# Side-chain changes in a minibinder against the UNC-89 DH domain

A glutamate on one target helix plays a double part in this binding site: nonpolar binder side chains rest against it, while its carboxylate pairs with a binder arginine. The target is the DH domain of the muscle M-line assembly protein UNC-89 from Caenorhabditis elegans, and the binder is an 82-residue helical miniprotein. All structures and binding effects here are computed rather than measured, and may be mistaken.

Target sequence: KRDQVYHELLRSEEEFVSSLRTCVDDYIKVLDDPEVPEAVKKNREELTLNIPELYNFHANVMLKGLNYYSDDPGKVGQTFVRLEKDFESHVEFYKQYADTLKLLEEPEIKRFFEGLSAKNDAGASSFVDHVKEIADRMVQYQNYFKEFVKYSARAHGSSKSIQKALELVTTIPQRVHDL

Starting binder: SLEEAEREDERTFTEDLALLEAQARLLQEMIAILEEASGGHPSEETREEIADLESRLRRKFSHIADLKTVMAHMRRRYAAAR

Backbone model:
């Protein structure tokens, strides 16, 4: 049961990394095009957030860490706790998240991203969908770690590192109140 | 200005209180998860983890009460200064 939850977490991380890559390739990189509207160009940094940094963290650190310990799911709590400093990138994201969502509602900017989305395949995520998915990832981790606490207790194992990891991923969204 | 100081203090206290309350709710939820998973028969390790969480929760409630006391004091000071 714990092993099943671990492999679900790993699969979901692979999917999240793939989603971040798509967001970078289809939306973020397009902001460097000199032909983008002035409203977009003027707000490029705010629209970019730190999504490329988040992609790098998840692709090159988090996913590799989970794969490295795939034979020892009991290390899942320690894996997250060791990455506490790297999770500061998510705190930075949350500090700007609400303002960027508001910026994405401005008509010229909204039309620009809707135009990009229209060029993508049916069913592809919009930029707003990607931004909201990043915000939701910490909640998804919380749900996985609640399952880890439960199954560690049923196996009569210690859940101390799992509890610390759950505290970490729960606290990150709360360090910015303007969400 | 006095108004700027009041707004900054309110923002800071509200943010700190929200964080403390979220942390308290997480501790309560962890206790509930451990108790439910144990079905009334916790191992010694689980009993120790629950006791630790309960101690941390009591300290968290004490912090929340202290912060609320400071908030009420500061609000009275700003009201009197107006």
């Amino acid at each position: 049961k714990r092993d099943q939850v671990y492999h679900e977490l790993l699969r979901s991380e692979e999917e999240f990394v793939s989603s971040l890559r798509t967001c970078v390739d289809d939306y973020i990189k397009v902001l460097d095009d000199p032909e983008v509207p002035e409203a977009v160009k003027k707000n490029r940094e705010e629209l970019t957030l730190n999504i490329p940094e988040l992609y790098n963290f998840h692709a090159n650190v988090m996913l590799k860490g989970l794969n490295y310990y795939s034979d020892d799911p009991g290390k899942v709590g320690q894996t997250f706790v060791r990455l506490e400093k790297d999770f500061e990138s998510h705190v930075e994201f949350y500090k700007q998240y609400a303002d960027t969502l508001k910026l994405l509602e401005e008509p010229e900017i909204k039309r620009f991203f809707e135009g990009l989305s229209a060029k993508n395949d049916a069913g592809a995520s919009s930029f707003v969908d990607h931004v909201k998915e990043i915000a939701d990832r910490m909640v998804q981790y919380q749900n996985y770690f609640k399952e880890f606490v439960k199954y560690s207790a049923r196996a009569h194992g210690s859940s101390k590192s799992i509890q610390k990891a759950l505290e970490l991923v729960t606290t990150i969204p709360q360090r910015v109140h303007d969400l | 200005s006095l108004e700027e100081a009041e707004r900054e203090d309110e923002r800071t206290f509200t943010e700190d209180l929200a964080l403390l309350e979220a942390q308290a709710r997480l501790l309560q939820e962890m206790i509930a998860i451990l108790e439910e998973a144990s079905g009334g028969h916790p191992s010694e390790e689980t009993r120790e983890e629950i006791a630790d969480l309960e101690s941390r929760l009591r300290r968290k409630f004490s912090h929340i009460a202290d912060l609320k006391t400071v908030m009420a004091h500061m609000r009275r000071r700003y009201a009197a200064a107006r």

That glutamate is target E167. Binder helix 1 runs past it, from target H177 at one end to K146, V149 and K150 at the other, while helix 2 meets the target loop at H156–S159. Each round alters the parent, meaning the best design so far.

## Round 1. E49L

Binder E49, on helix 2, hydrogen-bonds to target S158 and S159, including the backbone of S159. The E49L variant will presumably bind far more weakly than the parent, and is dropped.

The variant cannot be placed reliably on the target, so its contacts are unknown. A leucine side chain cannot form hydrogen bonds, and the starting design may depend on this polar attachment to the loop.

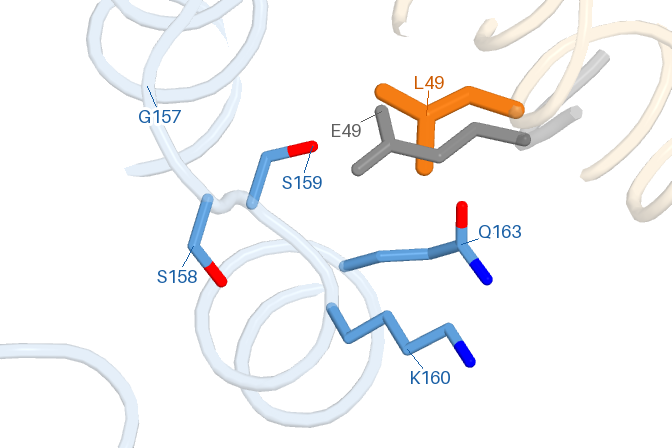
Binder change E49L, with the old side chain in gray, the new one in orange, and target G157, S158, S159, K160 and Q163 in blue. Here and below, any dashes link polar atoms that lie close in one sampled model; the text follows the consensus of the predictions, so the two can differ.

## Round 2. E15S + L26T

On binder helix 1, E15 rests against target H177, and L26 lies across target L166, E167 and T170. Together, E15S + L26T push predicted binding sharply downward, and the starting design remains the parent.

Again, no dependable binding geometry emerges. Both changes shorten a contacting side chain, but this round alone cannot divide the loss between them.

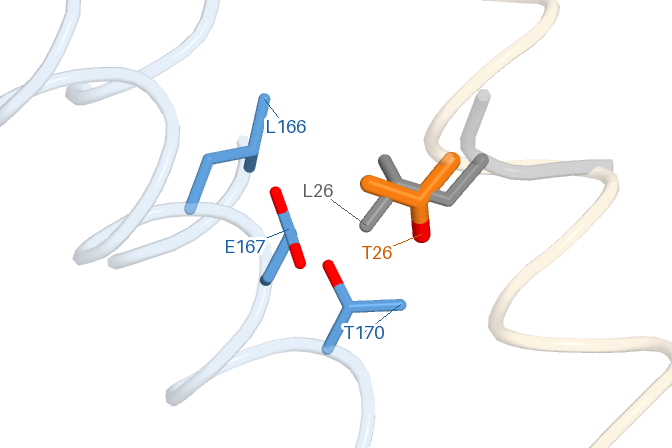
The L26T change with target L166, E167 and T170.

## Round 3. E15S

Binder E15, which leans on target H177, now changes alone. With E15S in place, the binder is predicted to outperform the parent, and the change is carried forward.

Serine only grazes H177, so added packing is an unlikely cause. Removing a negative charge near target D178 may help. The result also implicates L26T in the loss of round 2.

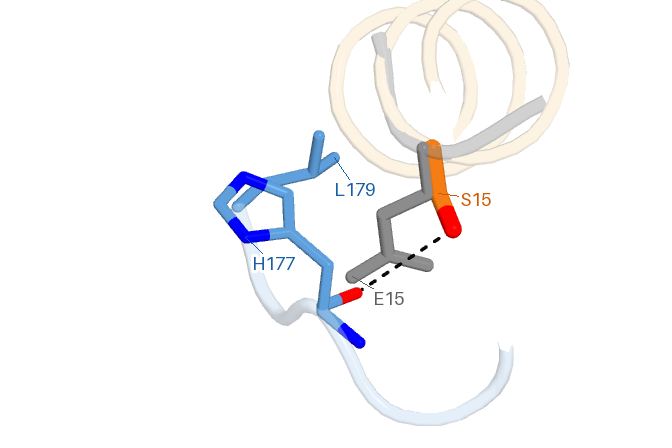
The E15S change with target H177 and L179.

## Round 4. S15N

Binder S15, in marginal contact with target H177, becomes asparagine. Predicted affinity is roughly maintained, and the parent keeps serine.

N15 hydrogen-bonds to the H177 backbone and contacts target L179. Elsewhere, binder L19 meets target R175 and binder D52 pairs with target K160, while binder M30 leaves E167. These contacts bring no net benefit, suggesting that either small, neutral polar residue serves at position 15.

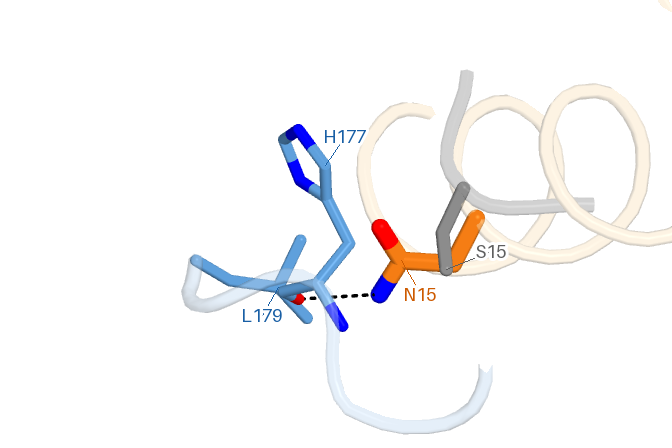
The S15N change with target H177 and L179.

## Round 5. T46S

Binder T46, on helix 2, brushes target A153. In terms of modelled binding, T46S is a slight step backward and is not kept.

Serine touches A153 just as lightly. Binder L19 gains contact with target Q174 and binder E45 bonds to the target S158 backbone, but binder M30 loses E167. The contacts give no clear cause, although the missing methyl group may loosen local packing.

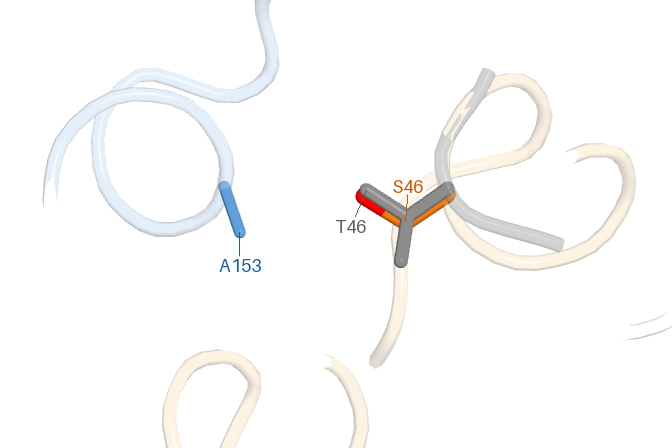
The T46S change with target A153.

## Round 6. S55A

Binder S55, also on helix 2, has no persistent contact with the target. The S55A variant is expected to bind on par with the parent, which stays unchanged.

Alanine likewise stays off the target, which probably explains the indifference. Small shifts elsewhere, including a hydrogen bond from binder S15 to target H177, yield no overall gain.

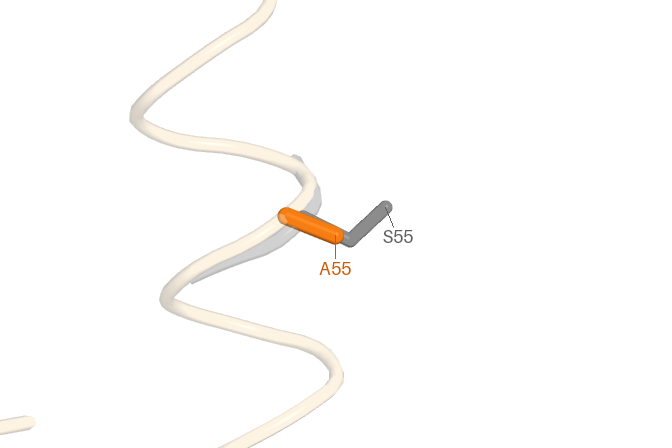
The S55A change, with no target residue near enough to be drawn.

## Round 7. E8H + E45H

Binder E8, on helix 1, lacks a regular target partner, whereas E45, on helix 2, touches and hydrogen-bonds to target S158. E8H + E45H nudges computed binding slightly upward, and both changes enter the parent.

H8 skims target L179, and H45 lies against S158 without the hydrogen bond. The binder's reduced negative charge may contribute, but neither change can be credited separately.

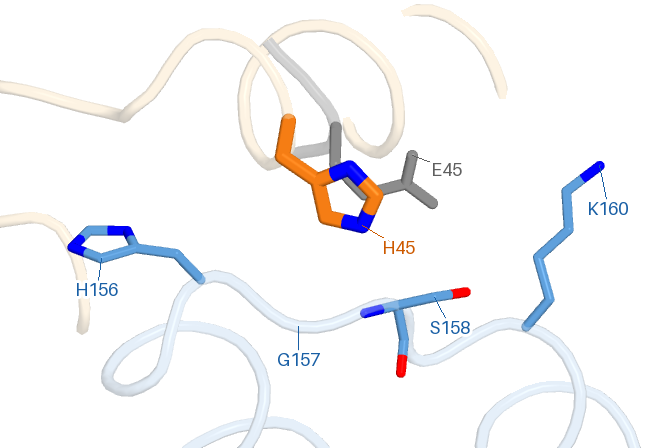
The E45H change with target H156, G157, S158 and K160.

## Round 8. L27F

Binder L27, on helix 1, only just reaches target E167. With L27F in place, the modelled binder outperforms the parent and replaces it.

The phenylalanine settles against E167. Its larger ring plausibly covers the methylene groups of the glutamate, illustrating that a charged residue also offers nonpolar surface.

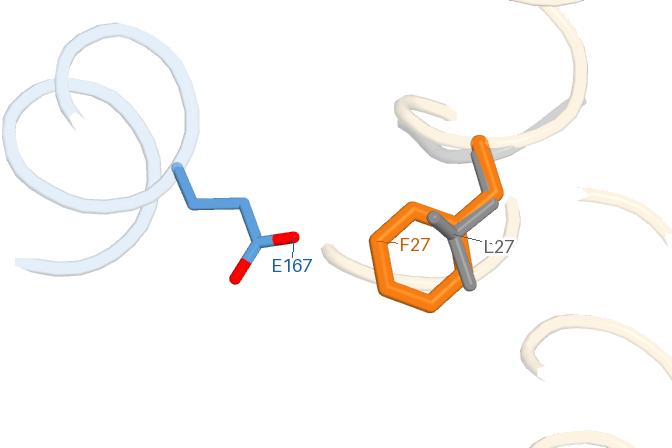
The L27F change with target E167.

## Round 9. T12E

Binder T12, on helix 1, makes glancing contact with target H177. After T12E, computed affinity is about the same, and threonine stays.

E12 finds no lasting partner, so its charge probably faces solvent. In this variant, binder E49 contacts target S158, and binder D16 sits near the like-charged target D178.

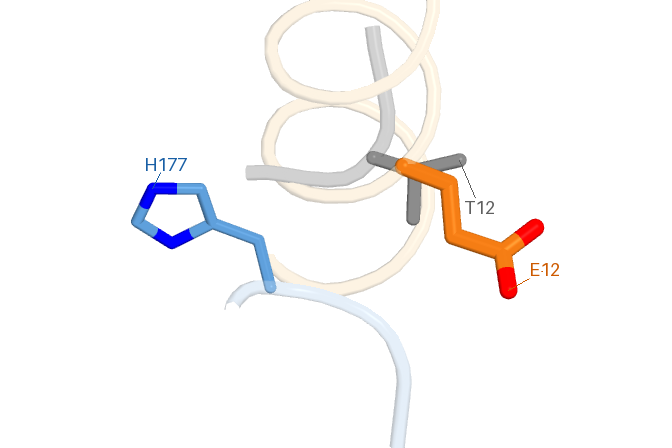
The T12E change with target H177.

## Round 10. L34H

Binder L34, on helix 1, sits against target V149. For predicted binding, L34H is a step backward from the parent, and leucine is retained.

Histidine makes only faint contact with target V149, A153, S159 and Q163. Binder E49 loses its hydrogen bonds to S159, and binder S43 leaves target H156. New bonds from binder H8 and T12 to the target L179 backbone do not compensate. A polar ring seems to suit the valine less well than leucine does, and may unsettle the neighboring loop contacts.

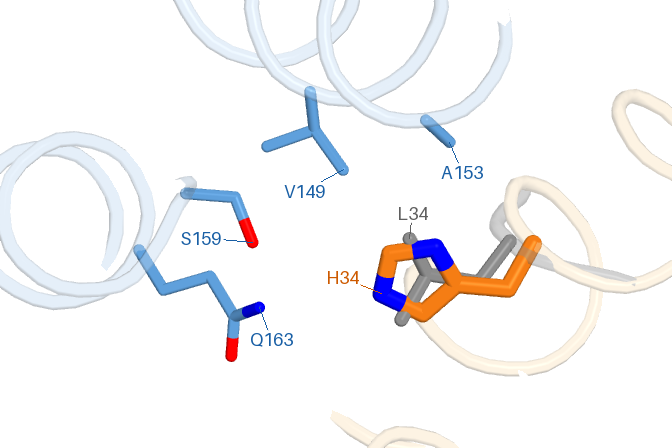
The L34H change with target V149, A153, S159 and Q163.

## Round 11. D16S

Binder D16, on helix 1, holds no stable contact with the target in the parent. D16S pushes predicted binding upward and is carried forward.

Serine forms no stable contact either, so direct interactions do not explain the gain. Relief of charge repulsion is a reasonable inference, given the approach of D16 to target D178 in round 9.

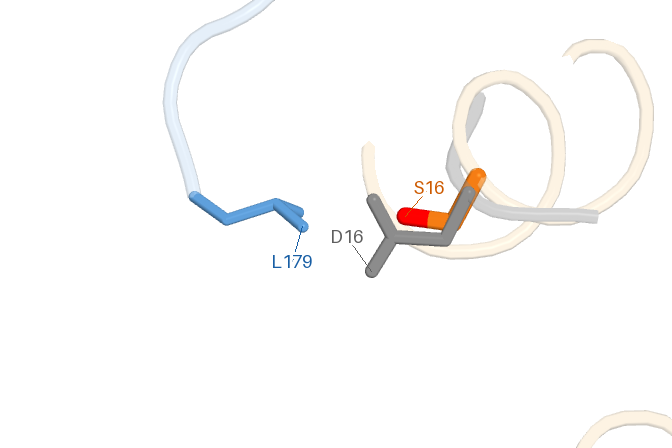
The D16S change with target L179.

## Round 12. L26T

Binder L26, which spans target L166, E167 and T170, now changes alone. With L26T in place, the binder is expected to underperform the parent, so leucine stays.

Threonine keeps only the L166 contact. Binder D52 gains a salt bridge to target K160 and binder L53 meets target Q163, without making up the difference. The short, β-branched side chain probably cannot cover this face of the target helix, consistent with round 2.

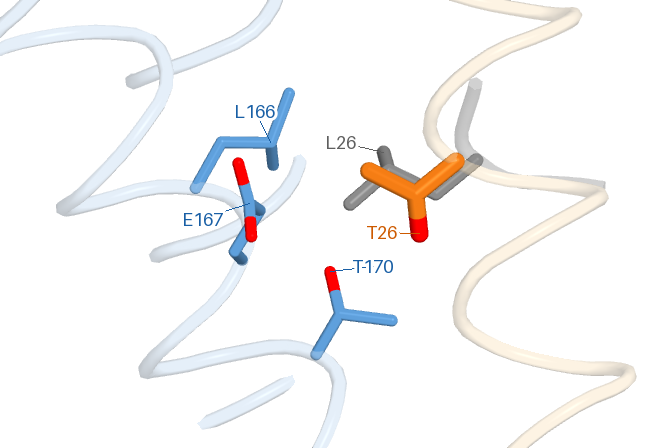
The L26T change with target L166, E167 and T170.

## Round 13. E49L

In the current parent, binder E49 hydrogen-bonds to target Q163 and to the side chain and backbone of S159. With E49L, modelled affinity is approximately maintained, and the change is not adopted.

Leucine rests on S159, and binder H45 now hydrogen-bonds to that serine. Binder R11 and M30 gain contacts with target H177 and V149, respectively, while binder A37 loses target K150. The contrast with the large loss in round 1 suggests that context matters: H45 may take over the polar role, or the accumulated changes may make the loop attachment less critical.

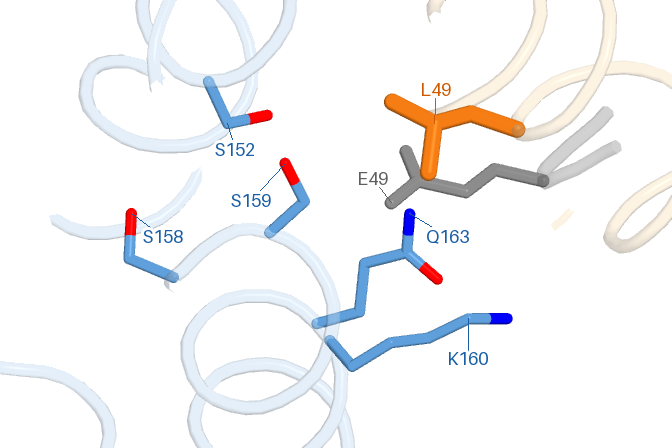
The E49L change with target S152, S158, S159, K160 and Q163.

## Round 14. I33A

Binder I33, on helix 1, nestles among target K146, V149 and K150. In terms of computed binding, I33A is a large step backward and is discarded.

Alanine retains just a trace of contact with V149, and extra contacts from binder E49 to target S158–K160 do not rescue it. Isoleucine likely fills a nonpolar patch, formed by the valine and the lysine hydrocarbon chains, that a methyl group leaves exposed.

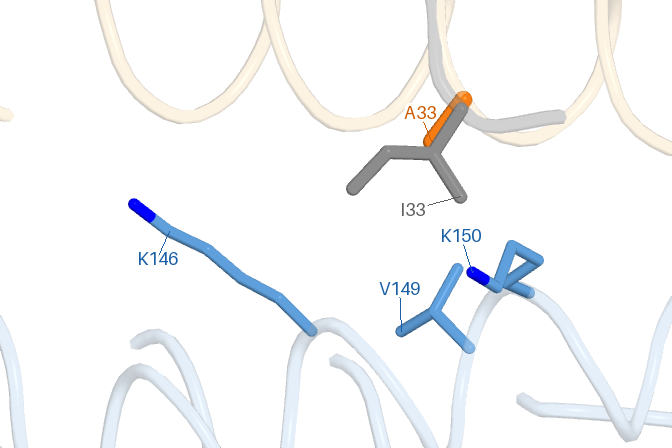
The I33A change with target K146, V149 and K150.

## Round 15. H45S

Binder H45 has no consistent target contact in the current parent. The H45S variant will presumably bind about as well as the parent, which is retained.

Serine lightly touches target G157 and S158. At the other end of the site, binder R11 meets target H177, and binder T12 and S16 meet target L179. Position 45 appears to contribute little in this background.

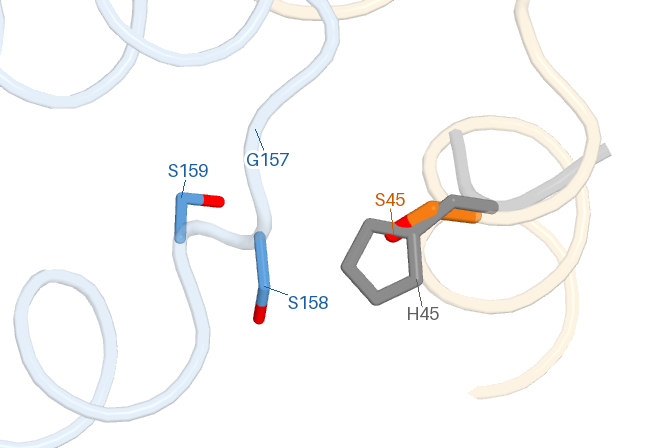
The H45S change with target G157, S158 and S159.

## The final design and what the target favors

The best design carries E8H + E15S + D16S + L27F + E45H. It is predicted to bind far better than the starting design, with moderate confidence in the modelled interface.

Final binder: SLEEAERHDERTFTSSLALLEAQARLFQEMIAILEEASGGHPSEHTREEIADLESRLRRKFSHIADLKTVMAHMRRRYAAAR

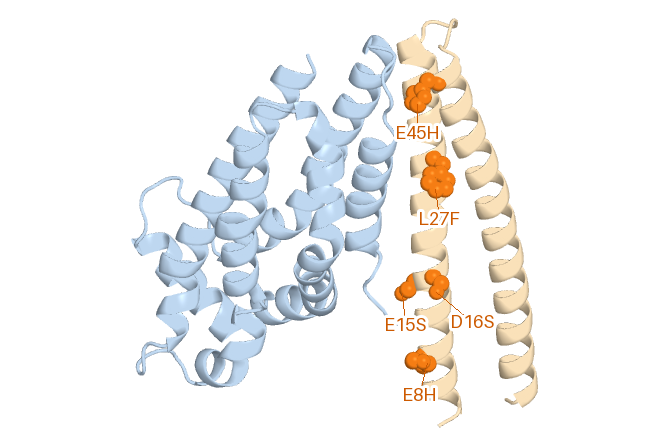
The final complex, with the target in pale blue, the binder in pale orange, and side chains that differ from the start as orange spheres.

The predictions favor large nonpolar side chains along binder helix 1: I33 against target K146, V149 and K150, L34 against V149, L26 across L166, E167 and T170, and an aromatic F27 over E167. Binder L19 and M30 extend this surface, and salt bridges join binder E29 to target K146 and binder R56 to target E167, although these binder positions are untested.

Near target H177 and D178, the predictions favor small, neutral polar residues at binder positions 15 and 16. At target S159, a hydrogen-bonding glutamate is the safer choice for binder position 49, since leucine is tolerated only in the later background. Binder positions 12, 45 and 55 accept the replacements tried. The main things to avoid, by these predictions, are shortening binder residue 26 or 33, placing a polar ring at 34, and leaving acidic side chains at 15 and 16.